# Reading a Nanobody Interface on HypA, One Mutation at a Time

The target is the hydrogenase maturation factor HypA from an unclassified *Helicobacter*, and the binder is a nanobody. Residues are numbered sequentially along each chain as shown.

Target: MHEYSIASHLLSLCEENFEQALKDSAPSTLEKAYISKIVVSIGERSNIEPKLLESAFSILKVESACTKDSILELTKIPLSLKCKECGFTFHSTTSPLCPNCHSTNTDIVDGREIRLEKLEIEN

Starting binder: QVQLVESGGGLVQSGDSLRLSCTASGRISGFFRMGWYRQAPGKRRELVADIDFFGDTDYADSVKGRFTISRDNTKDTVYLQMNSLKPEDTAVYYCNALEFFRSGDYWGKGTQVTVSS

Backbone model:
């Protein structure tokens, strides 16, 4: 199950970041601190189904004290290309053709990954 | 912290095959996407092939039907099987990997592939 594996990676990353944040804070924050919101962006061409990821994480998050009361917020990363000839950046899902100079020499520069954008920690 | 180590390059004749592999070491949370790029002298680094965690692949047109990318998620390893090699495939081949949930990527040092006619 693809989304379960992704949700498991997300949980591990949340735990790692939470522990690091507490190291950078006063020790007294340990008692009540928790992750309240997790913002993840999903690339249009990442092959990740947002609803399935949300469902998988809702199950896994209760396994850890720092995430059990967290809310997962998902946003979209549009597929973005950049023309290597003229530098024009554009969105397209069907063609590598640059709308500015008509070159096909374009690279995908965004929209294939999944990113952790933000962790909100409350105390 | 994370290192990508390529192997399998070398000097071969036109029509031969080579298999490249790239293994990640260090502190790893897993890779969402792994792939191969190449750079010939005087040219830009170009994508050869990549493969995501789910096995979905993308290939440069110049290598379709000749090259096959695969990965072993349990070993953090990506492979490139290169068949029917041509002199124009001569380049330094670089492993590239993108971790889950992180911006930016890792690059190997590269391995030379030389195809003589």
């Amino acid at each position: 199950m693809h989304e379960y594996s992704i949700a498991s990676h997300l949980l591990s990353l949340c735990e790692e970041n939470f522990e690091q944040a507490l190291k950078d804070s006063a020790p007294s924050t340990l008692e009540k601190a928790y992750i309240s919101k997790i913002v993840v962006s999903i690339g249009e061409r990442s092959n990740i189904e947002p609803k399935l990821l949300e469902s998988a994480f809702s199950i896994l998050k209760v396994e850890s004290a720092c995430t059990k009361d967290s809310i997962l917020e998902l946003t979209k990363i549009p597929l973005s290309l950049k023309c290597k000839e003229c530098g024009f950046t554009f969105h397209s899902t069907t063609s590598p053709l640059c709308p500015n100079c008509h070159s096909t020499n374009t690279d995908i520069v965004d929209g294939r990954e999944i990113r952790l954008e933000k962790l909100e920690i409350e105390n | 912290q994370v290192q990508l180590v390529e192997s399998g390059g070398g000097l071969v004749q036109s029509g031969d095959s080579l298999r490249l592999s790239c293994t990640a070491s260090g502190r790893i949370s897993g890779f969402f996407r792994m792939g191969w790029y190449r750079q010939a002298p005087g040219k830009r680094r170009e994508l050869v092939a990549d493969i995501d965690f789910f096995g979905d692949t993308d290939y440069a047109d110049s290598v379709k039907g000749r090259f096959t990318i695969s990965r072993d998620n349990t070993k953090d390893t990506v492979y490139l099987q290169m068949n029917s090699l041509k002199p124009e495939d001569t380049a330094v081949y670089y492993c590239n990997a993108l971790e889950f949930f992180r911006s930016g990527d890792y690059w190997g040092k590269g391995t030379q592939v030389t195809v003589s006619s």

Every structure and every outcome described here was computed, not measured, so each statement about binding is a prediction.

## CDR3 beside the first helix

The first design paired Asp56Thr in CDR2 with Phe100Arg in CDR3. As a variant of the starting binder, it was predicted to be a far weaker binder of the target. In the starting binder, Asp56 hydrogen-bonded to target Asn47, and Phe100 packed against target His9. The mutant complex was not predicted confidently enough to read its new contacts. Replacing an aromatic ring with a charged chain probably cost apolar packing, but the two mutations were not separated. The starting binder remained the current lead.

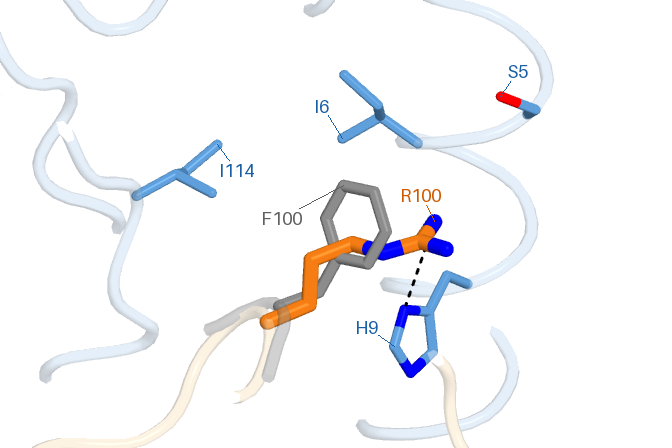
Phe100Arg, with the old side chain in gray, the new one in orange and target residues Ser5, Ile6, His9 and Ile114 in blue. Here and below, any dashes link polar atoms that lie close in one sampled model; the text counts only contacts that most of the models share.

The next design carried one mutation, Arg102Lys in CDR3. As far as binding the target goes, it was predicted to be neutral. Arg102 had formed a salt bridge with target Glu16. Lys102 lost that bridge and made only slight contact with target Leu13, Glu113, Ile114 and Arg115. The positive charge was kept, yet its partner was not, which suggests that this salt bridge adds little to the predicted binding. The current lead did not change.

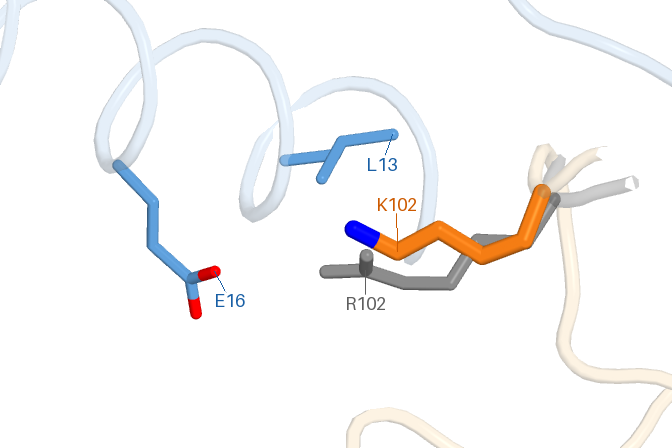
Arg102Lys, shown with target residues Leu13 and Glu16.

## CDR1 over the target's loops

Two CDR1 mutations came next, Arg27Leu and Phe32Thr. Together they were predicted to make the binder bind the target worse. Arg27 had made a salt bridge with target Glu16, while Phe32 had packed on target Ser46, Ile48 and Glu113. No dependable placement emerged for either new side chain. Leucine cannot replace the charge of arginine, and threonine is much smaller than phenylalanine, so both losses are plausible causes. This pair alone cannot divide the blame, and the current lead stood.

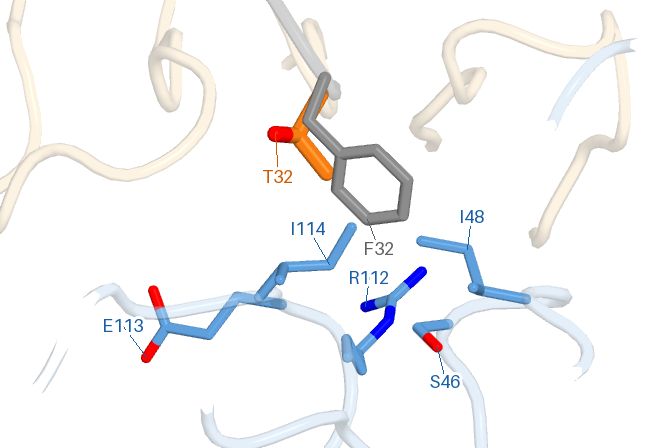
Phe32Thr in the design that also carries Arg27Leu, with target residues Ser46, Ile48, Arg112, Glu113 and Ile114.

Phe32Thr was then made by itself. With it introduced, the predicted affinity of the binder for the target fell. The contacts at stake were the same: the packing of Phe32 on target Ser46, Ile48 and Glu113. Again, the mutant's own contacts could not be read with confidence. This design does isolate the position, and the likely reason is that threonine is too small and too polar to replace the ring. Whether Arg27Leu did any harm of its own remains open. The current lead was kept.

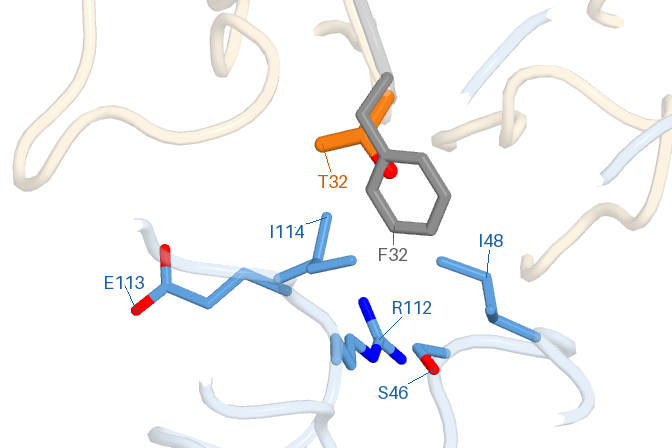
Phe32Thr on its own, with target residues Ser46, Ile48, Arg112, Glu113 and Ile114.

## Position 101 in CDR3

The next mutation was Phe101Ala. As a variant of the current lead, it was predicted to be a far weaker binder of the target. Phe101 had the widest set of contacts in the interface. Its side chain packed among target Ile6, His9, Leu10, Leu13, Val40, Ile114 and Leu116, and its backbone hydrogen-bonded to the backbones of target Ile114 and Leu116. The model gave no trustworthy position for Ala101. Alanine is apolar but small, so it probably leaves much of this greasy surface unfilled. The current lead stayed in place.

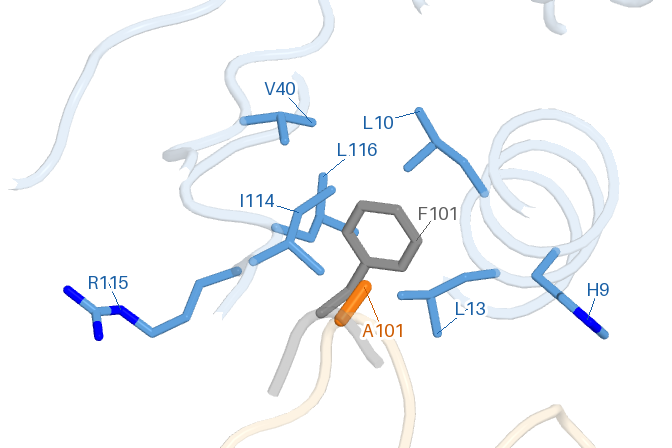
Phe101Ala, with target residues His9, Leu10, Leu13, Val40, Ile114, Arg115 and Leu116.

Phe101Leu followed, together with Ser103Arg, also in CDR3. As far as binding the target goes, the pair was predicted to be detrimental. Phe101 brought the same broad apolar packing and backbone pairing as before, whereas Ser103 made only slight contact with target Glu113 and Arg115. The altered loop was not modelled confidently. Leucine is apolar but smaller than phenylalanine and has no ring, which may explain part of the loss. Arg103 could also have contributed, given its positive charge near target Arg115. The current lead was unchanged.

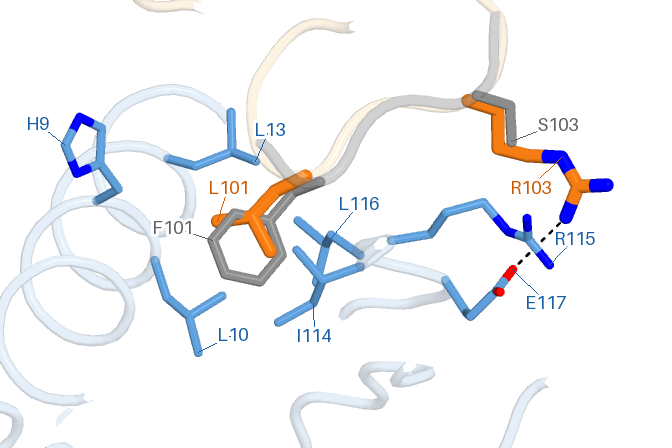
Phe101Leu and Ser103Arg, with target residues His9, Leu10, Leu13, Ile114, Arg115, Leu116 and Glu117.

Another design joined Ser29Asp in CDR1 to Phe101Lys in CDR3. The pair was predicted to make the binder bind the target far worse. Ser29 had offered a hydrogen bond from its backbone to target His9, and Phe101 had filled the apolar site described above. Neither replacement could be placed reliably. A charged lysine is a poor match for surroundings made largely of isoleucine, leucine and valine, though the effect of Asp29 was not tested separately. The current lead held.

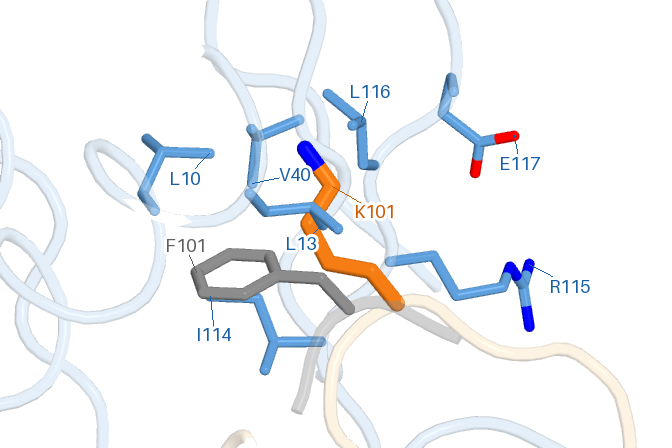
Phe101Lys laid onto the earlier design's pose, with target residues Leu10, Leu13, Val40, Ile114, Arg115, Leu116 and Glu117.

Phe54His in CDR2 was then combined with Phe101Ala. With both introduced, the predicted affinity of the binder for the target fell sharply. Phe54 had packed on target His2 and Ile6, while Phe101 had its usual apolar contacts. The resulting pose was too uncertain to interpret. Phe101Ala had already produced a large predicted loss when made alone, so this design says little about His54. The current lead was retained.

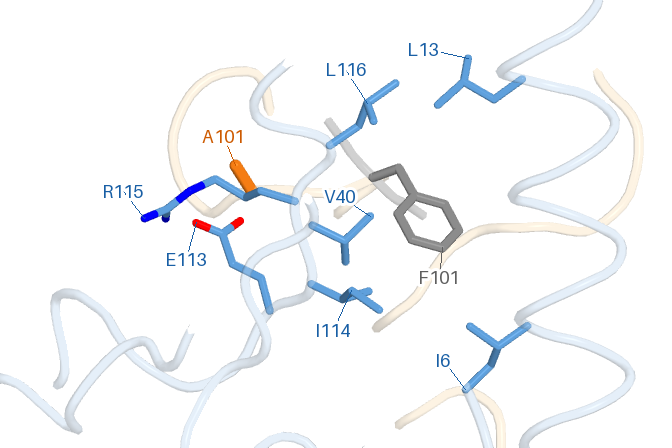
Phe101Ala laid onto the earlier design's pose, with target residues Ile6, Leu13, Val40, Glu113, Ile114, Arg115 and Leu116.

## CDR2 and the neighbouring CDR3 contacts

Phe54Leu in CDR2 was tested alone. As a variant of the current lead, it was predicted to be an equally effective binder of the target. Phe54 had packed on target His2 and Ile6; Leu54 packed on target His2 and Asn47 instead. The binder's neighbouring Phe53 gained packing on both His2 and Ile6. Leucine preserves the apolar character of the position, and the contacts picked up by Phe53 may have made up for the smaller side chain. The mutation was not carried forward.

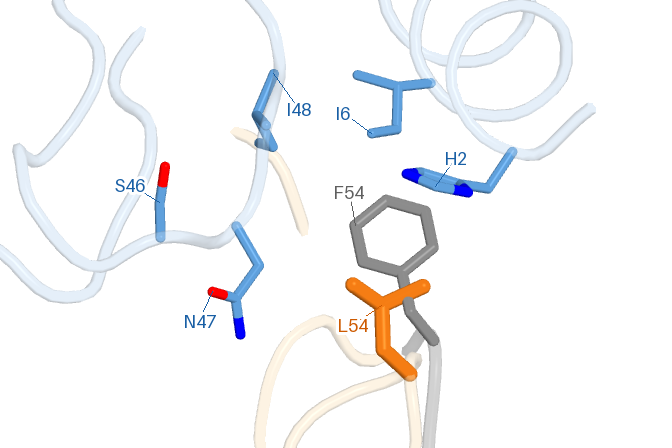
Phe54Leu, with target residues His2, Ile6, Ser46, Asn47 and Ile48.

The following design combined Asp52Asn in CDR2 with Leu98Ile in CDR3. As far as binding the target goes, the pair was predicted to be beneficial. Neither new side chain gained much itself: Asn52 lightly touched target Ser46, as Asp52 had, and Ile98 made only slight contact with target Glu113, where Leu98 had packed. Elsewhere, the binder's Arg33 gained a salt bridge with target Glu113, and Asp56 packed on target Asn47. In exchange, Phe32 lost its packing on target Ser46, and Phe101 lost its backbone bond to target Ile114. The new salt bridge may have helped, but the contacts do not show which mutation mattered. Both were carried forward in a new current lead.

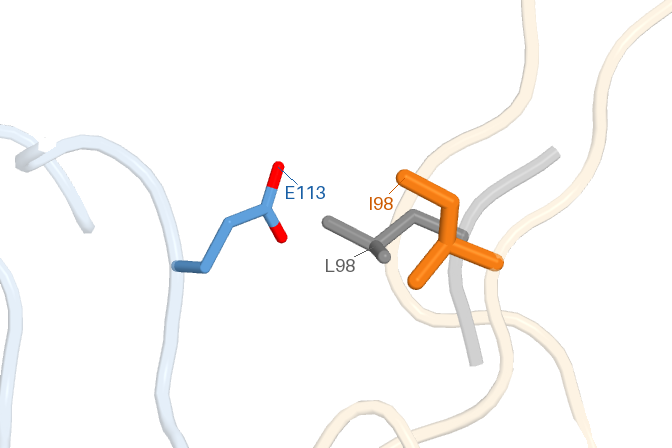
Leu98Ile, with target residue Glu113.

## Aromatic side chains and position 100

On that lead, Phe32Leu in CDR1 was paired with Phe54His in CDR2. The pair was predicted to make the binder bind the target far worse. Phe32 now packed on target Ile6, Ile48 and Glu113, and Phe54 on target His2, Ile6, Asn47 and Ile48. The new side chains had no reliable modelled contacts. Replacing two phenylalanines with a smaller leucine and a more polar histidine probably weakened the apolar packing, but the shares of the loss are unknown. The current lead remained.

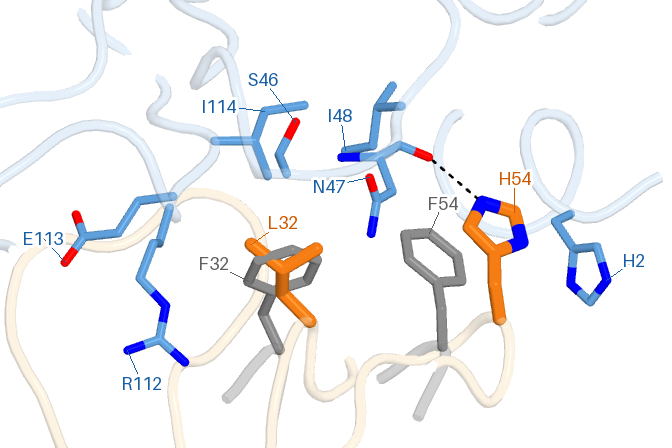
Phe54His and Phe32Leu, with target residues His2, Ser46, Asn47, Ile48, Arg112, Glu113 and Ile114.

Phe100Met in CDR3 was the next single mutation. With it introduced, the predicted affinity of the binder for the target rose. Phe100 had packed on target Ile6 and His9, and Met100 packed on the same two residues. Around it, the binder's Phe32 gained packing on target Ser46 and Ile114, and Ile98 packed on target Glu113, while Phe101 lost contact with target Arg115. Methionine is apolar and flexible, so it may keep the local packing while letting its neighbours settle better. Phe100Met was carried forward in the new current lead.

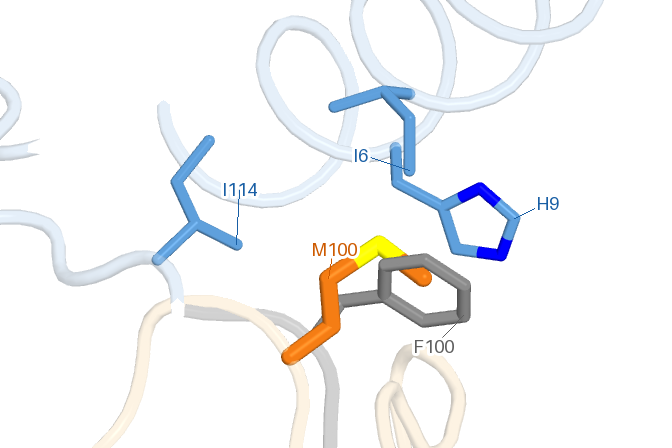
Phe100Met, with target residues Ile6, His9 and Ile114.

## Around target Arg112 and Glu113

Two adjacent CDR1 positions changed next, through Phe32Tyr and Arg33Leu. As a variant of the current lead, the double mutant was predicted to be a far weaker binder of the target. Tyr32 gained a hydrogen bond to the backbone of target Ser46 and still packed on Ser46 and Glu113, but lost the packing of Phe32 on target Ile6, Ile48 and Ile114. Arg33 had hydrogen-bonded to the backbone of target Arg112 and bridged to target Glu113; Leu33 only grazed Arg112. An uncharged leucine cannot form that bridge, a likely part of the loss. The current lead was kept.

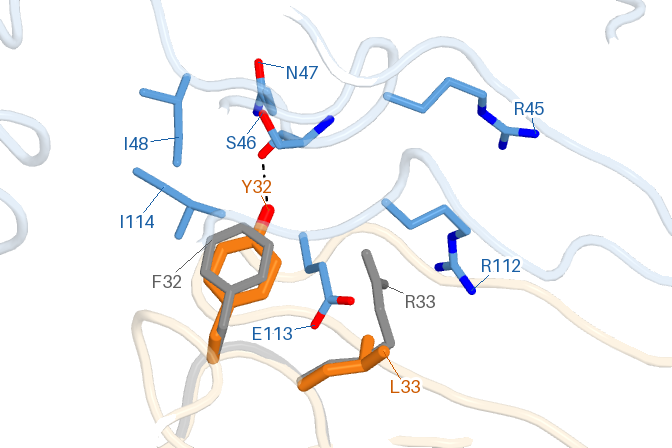
Phe32Tyr and Arg33Leu, with target residues Arg45, Ser46, Asn47, Ile48, Arg112, Glu113 and Ile114.

Phe53Tyr in CDR2 was then joined with Ile98Leu in CDR3, which restored the starting residue at position 98. As far as binding the target goes, the pair was predicted to be detrimental. Phe53 had packed on target Ser5, Ile6 and His9, whereas Tyr53 kept only Ser5. Leu98 still packed on target Glu113, as Ile98 had, but the binder's Arg33 lost its salt bridge with that glutamate. The more polar tyrosine may suit the site near Ile6 less well, though the pair leaves this unproven. The current lead did not change.

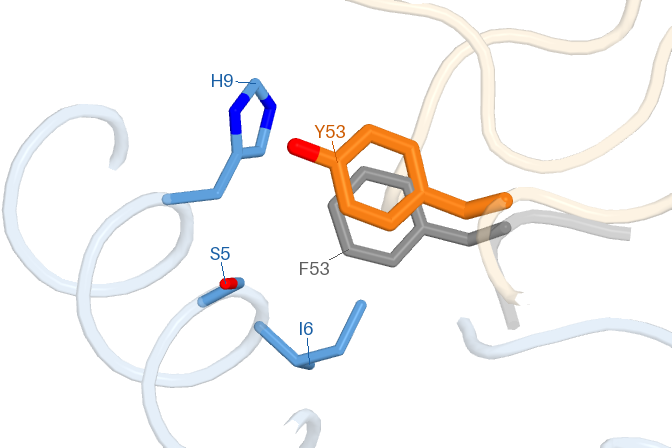
Phe53Tyr, with target residues Ser5, Ile6 and His9.

The next design carried Asp58Glu in CDR2 and Phe101Glu in CDR3. The pair was predicted to make the binder bind the target far worse. Asp58 had only brushed target Arg112, while Phe101 still packed on target Ile6, His9, Leu10, Leu13, Val40, Ile114 and Leu116. The mutant pose was not dependable. Putting a negative charge among those apolar side chains is the likelier problem, although Asp58Glu was not tested alone. The current lead stood.

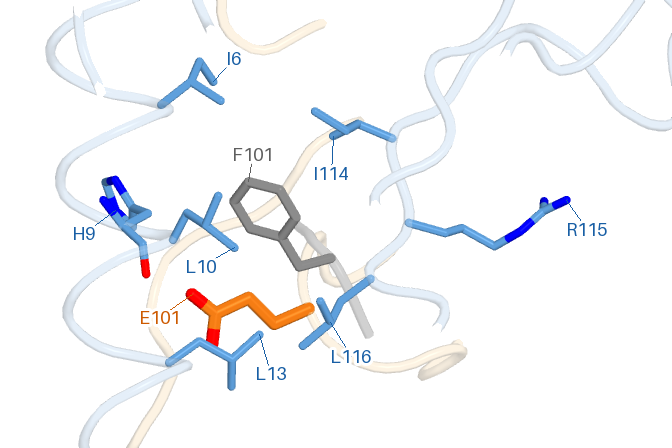
Phe101Glu laid onto the earlier design's pose, with target residues Ile6, His9, Leu10, Leu13, Ile114, Arg115 and Leu116.

## CDR1 and CDR2 along the first helix

Gly30Ala in CDR1 was combined with Ser103Gly in CDR3. With both introduced, the predicted affinity of the binder for the target rose. Gly30 had barely met target His9, while Ala30 packed on it. Position 103 had no lasting target contact before or after. The backbone hydrogen bond from the binder's Ser29 to target His9 was lost. The methyl group of alanine adds a little apolar surface, which may have helped, but a contribution from Gly103 cannot be excluded. Both mutations were carried forward in the new current lead.

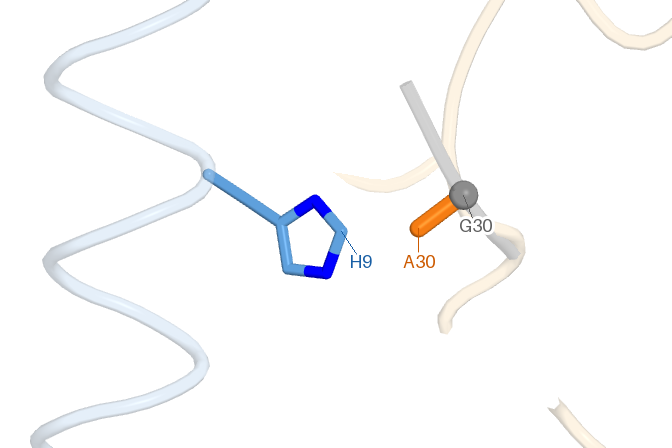
Gly30Ala, with target residue His9.

Arg33Lys in CDR1 and Phe53Tyr in CDR2 were made together on this lead. As a variant of it, the double mutant was predicted to be a far weaker binder of the target. Arg33 had hydrogen-bonded to the backbone of target Arg112 and bridged to target Glu113. Lys33 kept neither contact, leaving its positive charge near that of Arg112. Tyr53 gained hydrogen bonds to target Ser5 and His9 but lost packing on target Ile6. Nearby, the binder's Phe32 lost Ile6, and Ile98 lost Glu113. Uncompensated repulsion at Arg112 is a plausible reason, but the mutations were not separated. The current lead was unchanged.

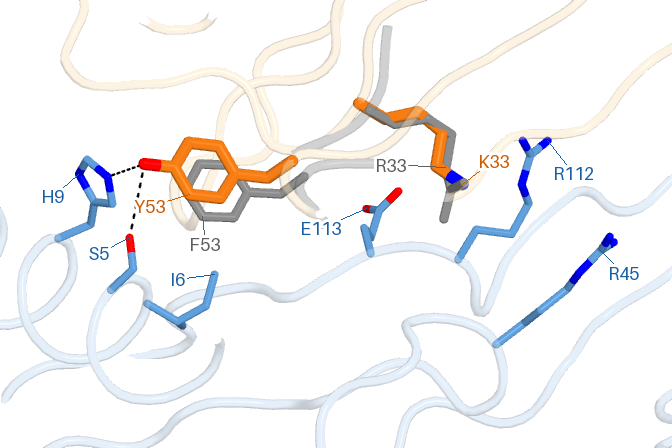
Arg33Lys and Phe53Tyr, with target residues Ser5, Ile6, His9, Arg45, Arg112 and Glu113.

## The final binder

The best design overall was therefore the one that added Gly30Ala and Ser103Gly to Asp52Asn, Leu98Ile and Phe100Met. It was predicted to bind far better than the starting binder, with a confidently modelled interface.

Final binder: QVQLVESGGGLVQSGDSLRLSCTASGRISAFFRMGWYRQAPGKRRELVADINFFGDTDYADSVKGRFTISRDNTKDTVYLQMNSLKPEDTAVYYCNAIEMFRGGDYWGKGTQVTVSS

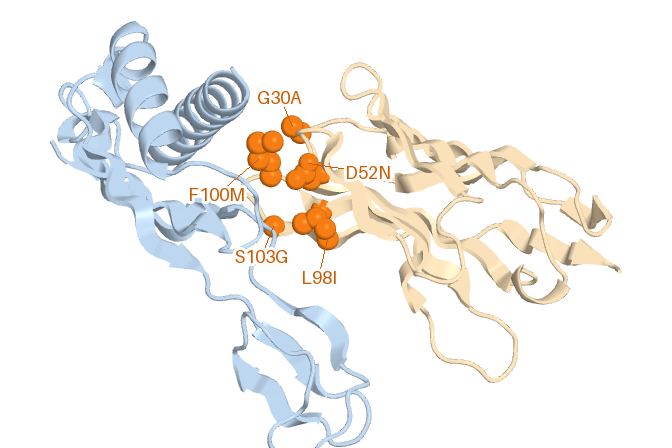
The whole final complex, with the target in pale blue, the binder in pale orange and the side chains that differ from the start as orange spheres.

## What this target wants from a binder

The predictions favor a large aromatic side chain at position 101, set among the target's Ile6, Leu10, Leu13, Val40, Ile114 and Leu116. Phenylalanine was best here. Alanine alone was far worse, and designs with leucine, lysine or glutamate also lost, though each carried a second mutation.

Position 32 also favors phenylalanine. Threonine alone weakened the predicted binding, and leucine and tyrosine appeared only in losing pairs. At position 54, an apolar side chain seems to be enough, since leucine matched phenylalanine. Histidine there remains unresolved. Phenylalanine is the safer choice at position 53, because tyrosine appeared in two losing pairs, but it was never tested alone.

At position 100, methionine improved on phenylalanine, while arginine appeared in a design that fared far worse. Arginine suits position 33, where it can reach both the backbone of target Arg112 and the side chain of Glu113. Leucine and lysine lost those contacts, each in a losing pair.

Some positions appear more forgiving. Lysine replaced arginine at position 102 without a predicted penalty, despite losing the salt bridge with target Glu16. Ala30, Asn52, Ile98 and Gly103 belong to the best design, but their separate contributions are unknown. Overall, the predictions favor keeping the apolar core intact, keeping charge out of position 101, and placing arginine where target Glu113 can balance it.